# Substitutions in a minibinder against bacterial methionine aminopeptidase

Target, bacterial methionine aminopeptidase: MTVESQQDVDGILGTGRIVARIRDQMLQAIEPGMTTAELDELGAALLDKYEARSAPRVTYGFPGATCISVNEEAADGIPGARVIKAGDIVNVDVSAEKGGYFADTGGTTVVPPGSPMKARLCHATQQALQHAMGAATAGAPINRIGKAIQRTAKAHGFKVIRNLAGHGIGRSLHEEPEDIVGFFDRHDSRRLGLGQVIAIEPFLSTRSTFVTEGEDGWTLIGHPLNRSAQYEHTIIVTRGAPIVATRSEARG

Starting binder: MLTAEERLSELIRLYFAAMEALERGEDAEELADRFDRLFEAFMESAEGRRAFRRYIRKWRRARR

Predicted complex (target, then binder):
Amino acid sequence: MTVESQQDVDGILGTGRIVARIRDQMLQAIEPGMTTAELDELGAALLDKYEARSAPRVTYGFPGATCISVNEEAADGIPGARVIKAGDIVNVDVSAEKGGYFADTGGTTVVPPGSPMKARLCHATQQALQHAMGAATAGAPINRIGKAIQRTAKAHGFKVIRNLAGHGIGRSLHEEPEDIVGFFDRHDSRRLGLGQVIAIEPFLSTRSTFVTEGEDGWTLIGHPLNRSAQYEHTIIVTRGAPIVATRSEARG
Amino acid sequence: MLTAEERLSELIRLYFAAMEALERGEDAEELADRFDRLFEAFMESAEGRRAFRRYIRKWRRARR
Repeated sequence: MTVESQQDVDGILGTGRIVARIRDQMLQAIEPGMTTAELDELGAALLDKYEARSAPRVTYGFPGATCISVNEEAADGIPGARVIKAGDIVNVDVSAEKGGYFADTGGTTVVPPGSPMKARLCHATQQALQHAMGAATAGAPINRIGKAIQRTAKAHGFKVIRNLAGHGIGRSLHEEPEDIVGFFDRHDSRRLGLGQVIAIEPFLSTRSTFVTEGEDGWTLIGHPLNRSAQYEHTIIVTRGAPIVATRSEARG
Repeated sequence: MLTAEERLSELIRLYFAAMEALERGEDAEELADRFDRLFEAFMESAEGRRAFRRYIRKWRRARR
């Protein structure tokens, strides 16, 4: 969507704050011995508290309130009986609708004790998101986003999952542009517009450059030994630094 | 002969065949590297890029 009023801005920012709070509380709550279903119950309770609807549930009939992906699971993991263990890399992706406005956000953490590789993977992916947002200015080519992600991944010795992409958002969960890819396509001539609302979500990995549905029809997997990280913000494009609707409310 | 969509399907099949071989403990790193080169070459053509973007959009819509 492109924001056309202060109401649009307030709606995106309001839903953005909600999903950012839920993301951060879910990540903070992760402990060894929890199931992904128990973690999703926290997400569902917080969605109810904020009077927001789970976006994947209302949009696609997803069998969970949030997406929780563990280790080899790259994205869209169904909350269930899987037990989170020490050393696991866990992704939480939270998207919601409130008052007709959608926002989408995610983050990844490593359950202690972690490994230096997993810590570097999470750090590199956070840097990829920051560099990608820095490239997201009004009138800029969209392919600068993928260029920033790809360069950051290469600089840290990681791969990009090529068929996982950022997207337009705002009045529905997935809008045009539906393919803000994490690699540089020199032939992509599309440009960002002032007030455009997009989700940027780099996926970096240790092995996999491509994913597909596993046996449950939802959870996206590649190499069984792959580890991936994702960090996501919903932003509103400006002439300068974007408005980050899903930024953390650190300490307060 | 093969459409861009059919060529993309063959590349995806090759990728997962390599991943299954690695899962069984076979040396399929060369197959995975070959996939990466073939995918990059596929994306150099306008038809390849259009087929890939249609694949991403169709893939998302099929999840509804």

All structures and binding effects described here came from computation rather than measurement.

## Glutamine in place of Leu22, glutamate in place of Arg61

This binder mutant underperformed the starting design in silico and was dropped. Leu22, in helix 1, had rested against the target's His223, while Arg61, in helix 3, had formed a salt bridge with the target's Glu178. The mutant could not be placed reliably. Both the lost hydrophobic contact and a negative charge facing Glu178 could have contributed.

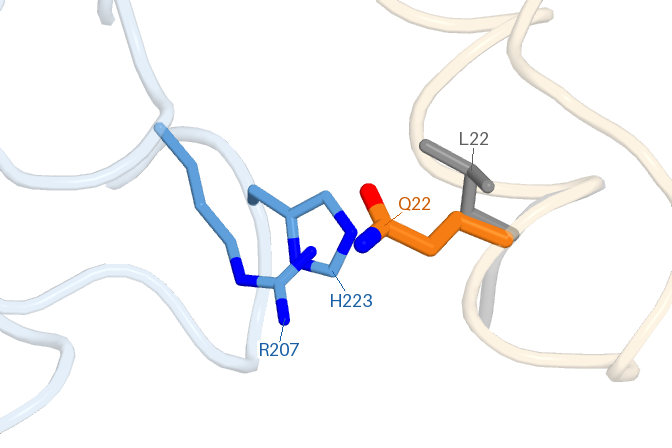
Glutamine in place of Leu22, overlaid on the earlier design's pose near Arg207 and His223, with the old side chain gray, the new one orange and target residues blue. Only one of the repeated predictions is pictured each time, with dashes for its possible hydrogen bonds; the discussion ignores those that don't recur across predictions.

## Aspartate in place of Arg60, asparagine in place of Arg61

Predicted binding was sharply reduced, so the starting design stayed. The binder's Arg60 had hydrogen-bonded to the target backbone at Ala165 and Glu178 and lain against His167 and His174. No dependable complex emerged. Removing neighboring positive charges and adding an acid near Glu178 probably suited this site poorly.

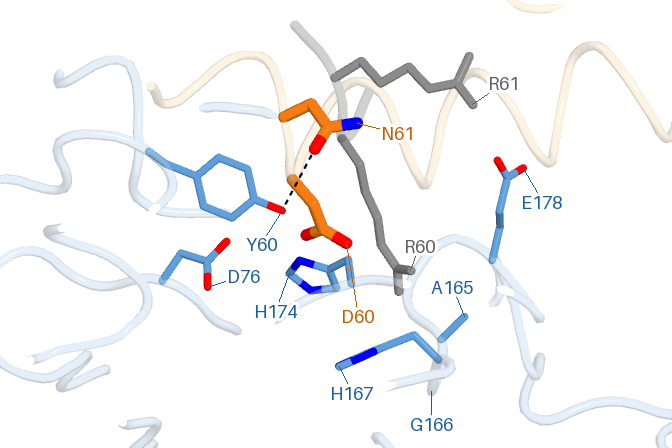
Aspartate in place of Arg60 and asparagine in place of Arg61, with the target's Ala165, His167, His174 and Glu178.

## Alanine in place of Ile12, glutamate in place of Arg53, tyrosine in place of Arg63

By the model, this mutant was far less likely to bind than the start, and it was discarded. The binder's Ile12 had covered the target's Phe210. In helix 3, Arg53 had paired with the target's Asp179, Asp185 and Asp188, and Arg63 with Asp76 and Glu213. The mutant's position was too uncertain to read contacts from. Charge reversal beside an aspartate cluster was a plausible cause, though it was not isolated.

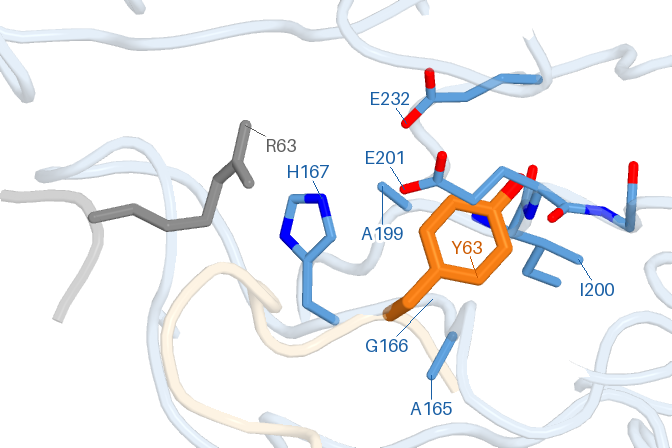
Tyrosine in place of Arg63, overlaid on the earlier design's pose, with the target's Ala165, His167, Glu201 and Glu232.

## Glutamine in place of Arg60

This substitution was predicted to improve binding, and the mutant became the current lead. Gln60 gave up arginine's backbone hydrogen bonds and only grazed the target's Asn163, Ala165 and Glu178. The binder settled differently: its Phe39 gained contact with the target's Thr209 and its Met43 with Arg162, while its Glu44 lost a salt bridge to Arg186 and its Glu23 came near Glu215. Local contacts did not explain the gain; perhaps a smaller, neutral residue let the whole binder sit better.

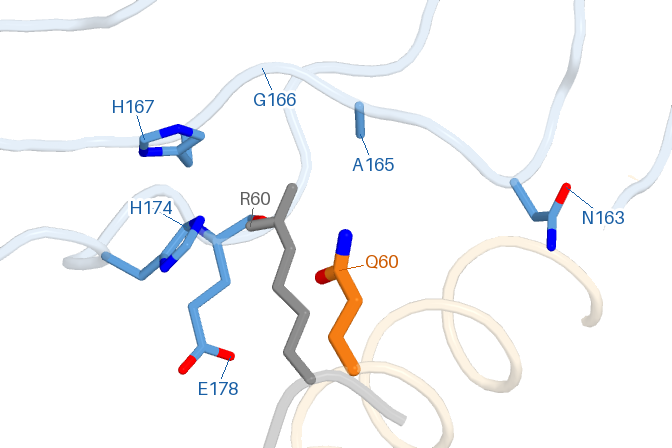
Glutamine in place of Arg60, with the target's Asn163, Ala165, His174 and Glu178.

## Valine in place of Phe16, arginine in place of Glu20, leucine in place of Ile56

The mutant outperformed the current lead in silico, and all three substitutions were kept. In helix 1, Val16 only brushed the target's Thr212, which phenylalanine had leaned on, and position 20 had no lasting target contact before or after. In helix 3, Leu56 retained contact with the target's Asn163 but not Phe183. Elsewhere, the binder's Tyr15 and Arg63 gained hydrogen bonds to the target backbone at Phe210 and Trp218, respectively. No single substitution could be credited.

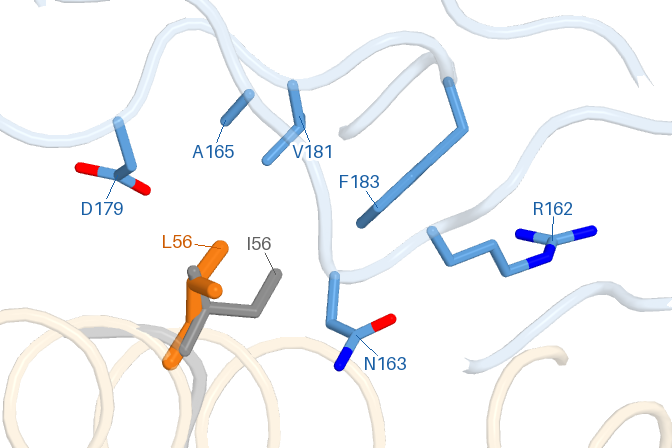
Leucine in place of Ile56, with the target's Asn163, Asp179 and Phe183.

## Histidine in place of Tyr15

Predicted binding improved, making this mutant the current lead. Tyrosine in the binder's helix 1 had lain against the target's Phe210 and Thr212 and hydrogen-bonded to the Phe210 backbone. Histidine kept the packing without that bond. The smaller ring may have fitted more easily, but the contacts offered no clear explanation.

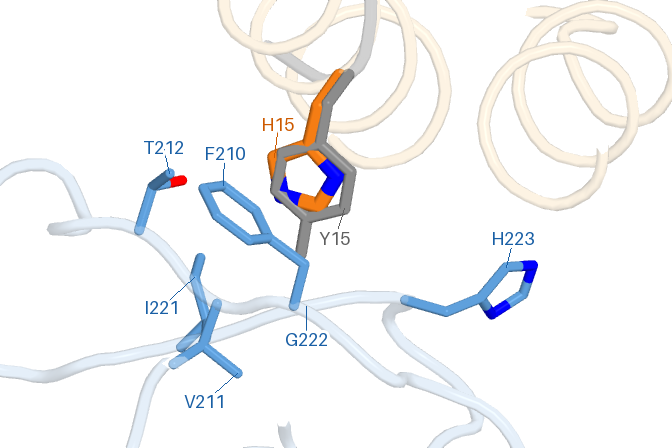
Histidine in place of Tyr15, with the target's Phe210, Val211 and Thr212.

## Asparagine in place of Arg53, lysine in place of Arg63

Together these were predicted to impair binding, and neither was retained. The binder's Asn53 hydrogen-bonded to the target's Asp185, whereas arginine had formed salt bridges across the aspartate cluster. Lys63 merely skimmed the target's Tyr60, abandoning arginine's links to Asp76, Glu213, Trp218 and Leu220. Lysine kept the charge but lacks arginine's broad hydrogen-bonding group, which may have mattered, although the loss at 53 could also have explained the result.

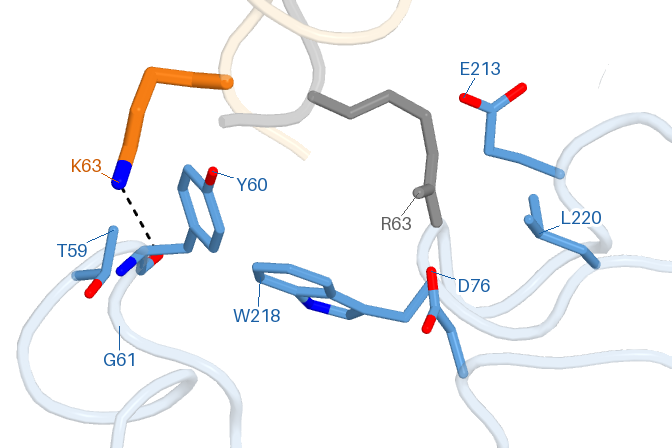
Lysine in place of Arg63, with the target's Tyr60, Asp76, Glu213 and Trp218.

## Valine in place of Asp33, alanine in place of Leu56

This mutant fell far behind the current lead in silico and was set aside. Asp33, in the binder's helix 2, had paired with the target's Arg207, and Leu56 had sat against Asn163. No trustworthy arrangement was found. Valine could not form the salt bridge, and alanine may have left a gap beneath helix 3.

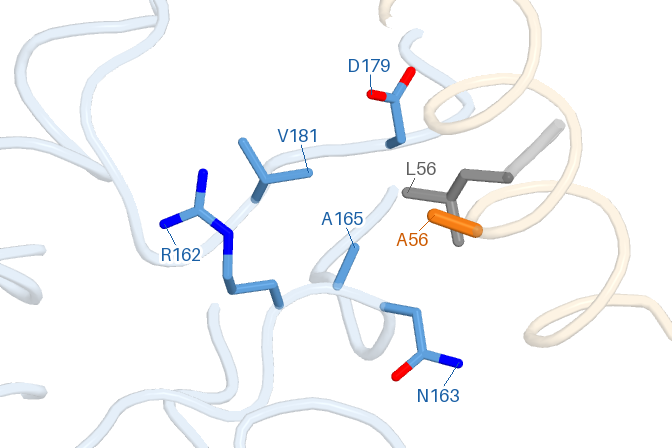
Alanine in place of Leu56, with the target's Arg162, Asn163 and Asp179.

## Valine in place of Glu29, threonine in place of Trp59

Predicted binding dropped steeply, leaving the current lead unchanged. The binder's Glu29 had formed a salt bridge with the target's Arg207 and a hydrogen bond with His223; valine only nestled against His223 and Leu225. Trp59 had spanned the target's Asn163, Glu213 and Leu220 and hydrogen-bonded to Glu213, but threonine made no persistent contact. The binder also moved. Losing the large indole ring was a likely contributor, alongside the lost charge pair.

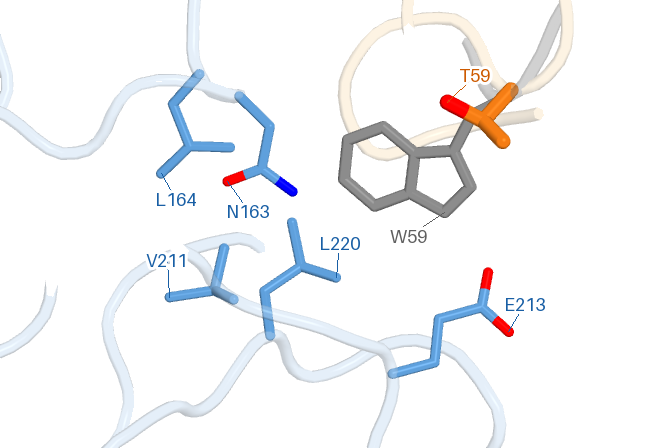
Threonine in place of Trp59, with the target's Asn163, Glu213 and Leu220.

## Histidine in place of Arg63, leucine in place of Arg64

Predicted binding was essentially unchanged, so both arginines stayed. The binder's His63 lost the salt bridges but still touched the target's Glu213 and Leu220, hydrogen-bonding to the former. At the binder's tip, Arg64 had contacted the target's Tyr60 and His174; leucine instead lay among Pro56, Tyr60, Phe62 and Asp76. That largely hydrophobic packing may have offset the lost charge pairs.

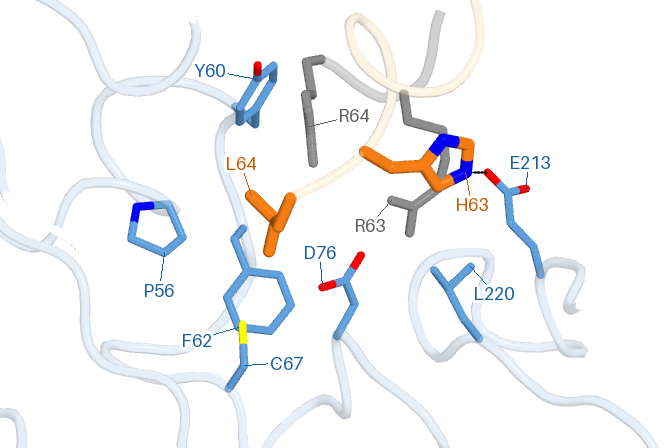
Histidine in place of Arg63 and leucine in place of Arg64, with the target's Tyr60, Phe62, Asp76 and Glu213.

## Leucine in place of Phe52, glutamate in place of Arg63

The model judged this mutant much less likely to bind, and it went no further. Phe52, in the binder's helix 3, had fitted among the target's Arg162, Asn163, Phe183 and Phe210. The complex could not be modelled with confidence. Leucine may have underfilled that partly aromatic site, and Glu63 would be expected to repel the target's Asp76 and Glu213.

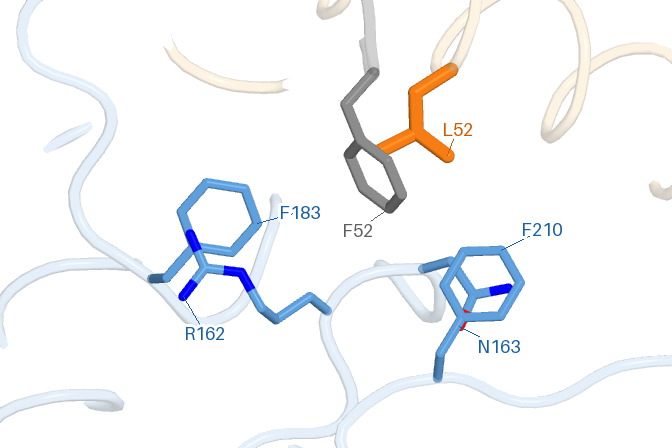
Leucine in place of Phe52, with the target's Arg162, Asn163, Phe183 and Phe210.

## Glutamine in place of Glu23, arginine in place of Lys58

This pair was predicted to improve binding and was carried forward. Glu23, in the binder's helix 1, had sat near the target's similarly charged Glu215. Glutamine removed that repulsion and hydrogen-bonded to the target backbone at Gly222. Neither residue at binder position 58 held a target contact, which made Gln23 the more plausible contributor, although it was not tested alone.

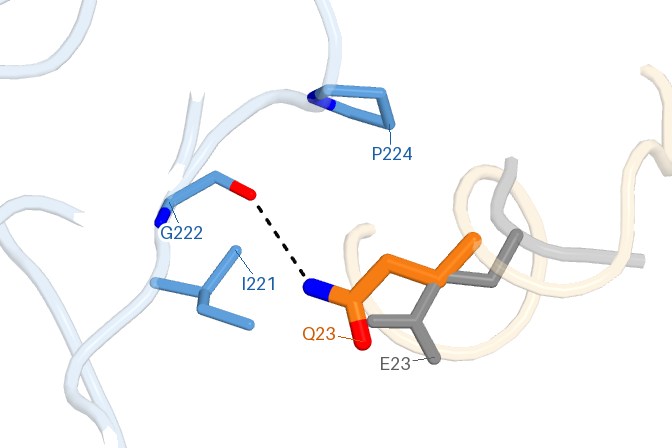
Glutamine in place of Glu23, with the target's Ile221, Gly222 and Pro224.

## Phenylalanine in place of Ile12

The mutant underperformed in silico, so isoleucine remained. Both side chains contacted the target's Phe210, but the binder's Gln23 lost its hydrogen bond to Gly222. The bulkier ring may have nudged helix 1 while gaining no new partner.

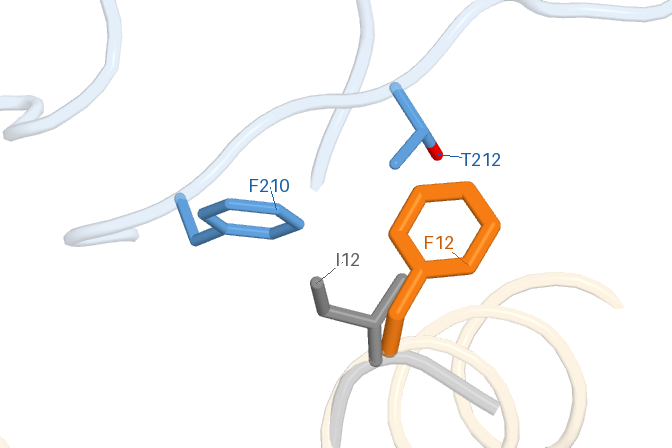
Phenylalanine in place of Ile12, with the target's Phe210 and Thr212.

## Aspartate in place of Glu40, tryptophan in place of Tyr55

By the model, this mutant was more likely to bind, and it became the current lead. Asp40, in the binder's helix 2, preserved the salt bridge to the target's Arg162 but lost a hydrogen bond to Thr209. In helix 3, Trp55 reached the target's Asn163 as well as Phe210, which tyrosine had already touched. The binder's Arg53 and Leu56 also gained packing against Val181 and Asp179, respectively. Broader coverage by the larger ring may have helped, but the substitutions were not separated.

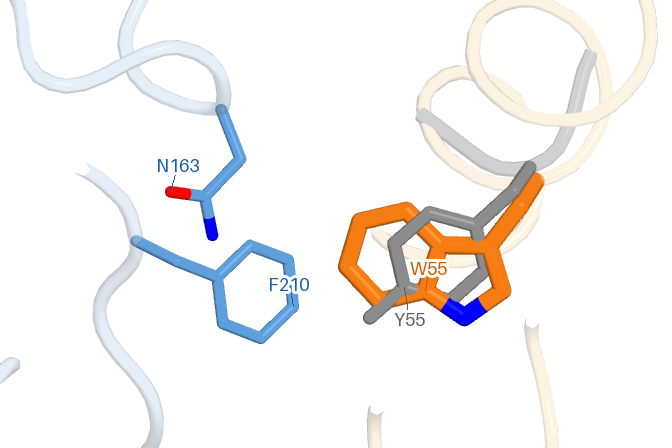
Tryptophan in place of Tyr55, with the target's Asn163 and Phe210.

## Phenylalanine in place of Gln23, tyrosine in place of Asp33

Predicted binding stayed about level, and the current lead was retained. The binder's Phe23 traded the Gly222 hydrogen bond for packing against the target's Glu72, Ile221, His223 and Pro224. Tyr33 made no lasting contact, and the target's Arg207 lost its salt bridges to binder positions 33 and 36. Gains and losses may have cancelled, suggesting that Asp33 was not indispensable.

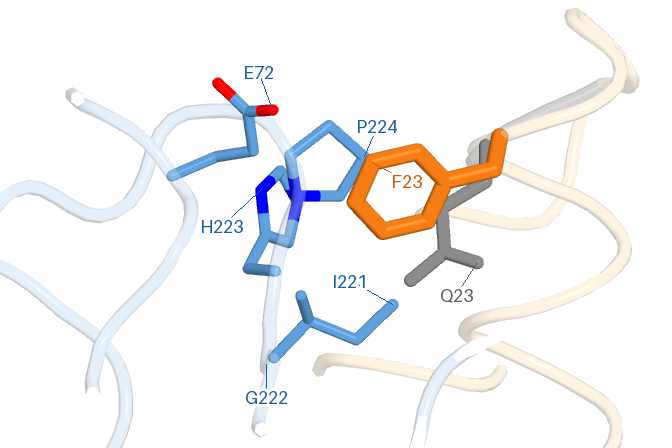
Phenylalanine in place of Gln23, with the target's Glu72, Ile221, His223 and Pro224.

## Methionine in place of Leu56

This substitution made little difference to predicted binding and was not adopted. Methionine touched the target's Asn163 and Asp179 just as leucine had, although the binder's Trp55 lost contact with Asn163. The site apparently accepted either medium-sized hydrophobic side chain.

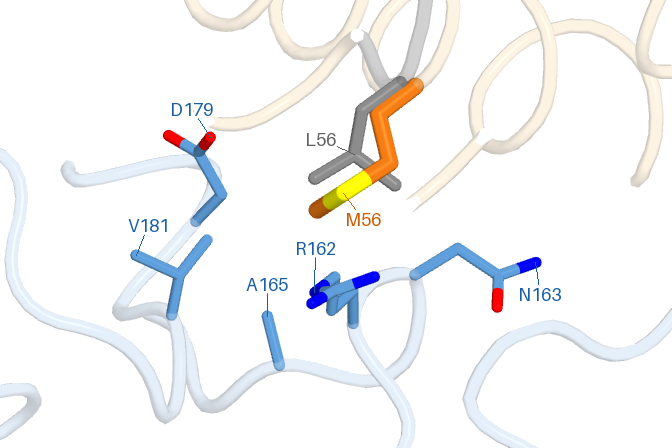
Methionine in place of Leu56, with the target's Asn163, Asp179 and Val181.

## Phenylalanine in place of Met19, leucine in place of Phe35

These substitutions were predicted to impair binding and were not kept. The binder's Phe19 preserved methionine's contacts with the target's Gly222 and His223 and added Phe210. However, Leu35 in helix 2 no longer reached Phe210, the binder's His15 lost it too, and its Asp33 and Asp36 parted from Arg207. Moving aromatic bulk between the helices seemed to disturb the fit around Phe210.

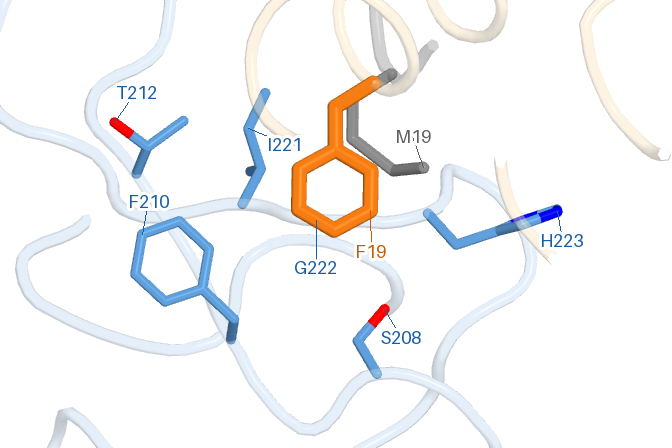
Phenylalanine in place of Met19, with the target's Phe210, Gly222 and His223.

## The final design and what the predictions favor

The best design was the mutant that introduced Asp40 and Trp55, also carrying His15, Val16, Arg20, Gln23, Leu56, Arg58 and Gln60. It far outperformed the start in silico, and its interface was predicted with confidence.

Final binder: MLTAEERLSELIRLHVAAMRALQRGEDAEELADRFDRLFDAFMESAEGRRAFRRWLRRWQRARR

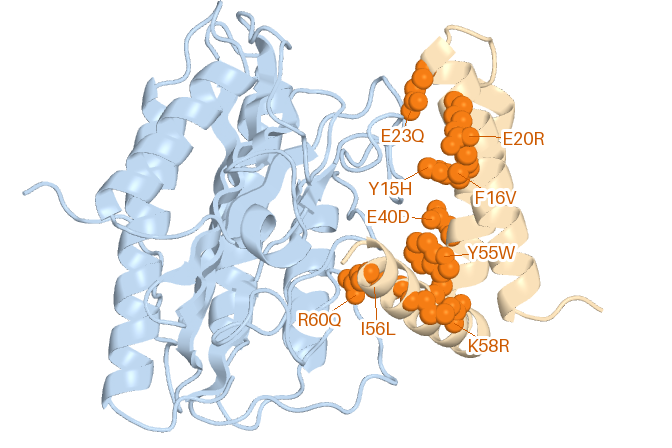
The final complex, with the target pale blue, the binder pale orange and side chains that differ from the start as orange spheres.

The predictions favored a hydrophobic and aromatic center. Binder Ile12, His15, Phe35, Phe39, Phe52 and Trp55 surrounded the target's Phe210, while Phe52, Trp55, Leu56 and Trp59 covered its Asn163. Leucine or methionine served at 56. Mutants that shrank 35, 52 or 59, or put alanine at 56, fared worse, though each carried another substitution. Extra bulk at 12 was also disfavored.

Around that center, the model favored complementary charges: binder Glu29, Asp33 and Asp36 facing the target's Arg207, Asp40 facing Arg162, and arginines at 53, 57 and 61 facing the acidic loop from Glu178 to Asp188. Arg63 suited the target's Asp76 and Glu213, although histidine was tolerated alongside Leu64.

Neutral glutamine was preferred over arginine at binder position 60, and it also suited 23, beside the target's Gly222 backbone. Above all, the predictions argued against acids at binder positions 53, 60, 61 and 63: every mutant containing one, always alongside other substitutions, underperformed in silico.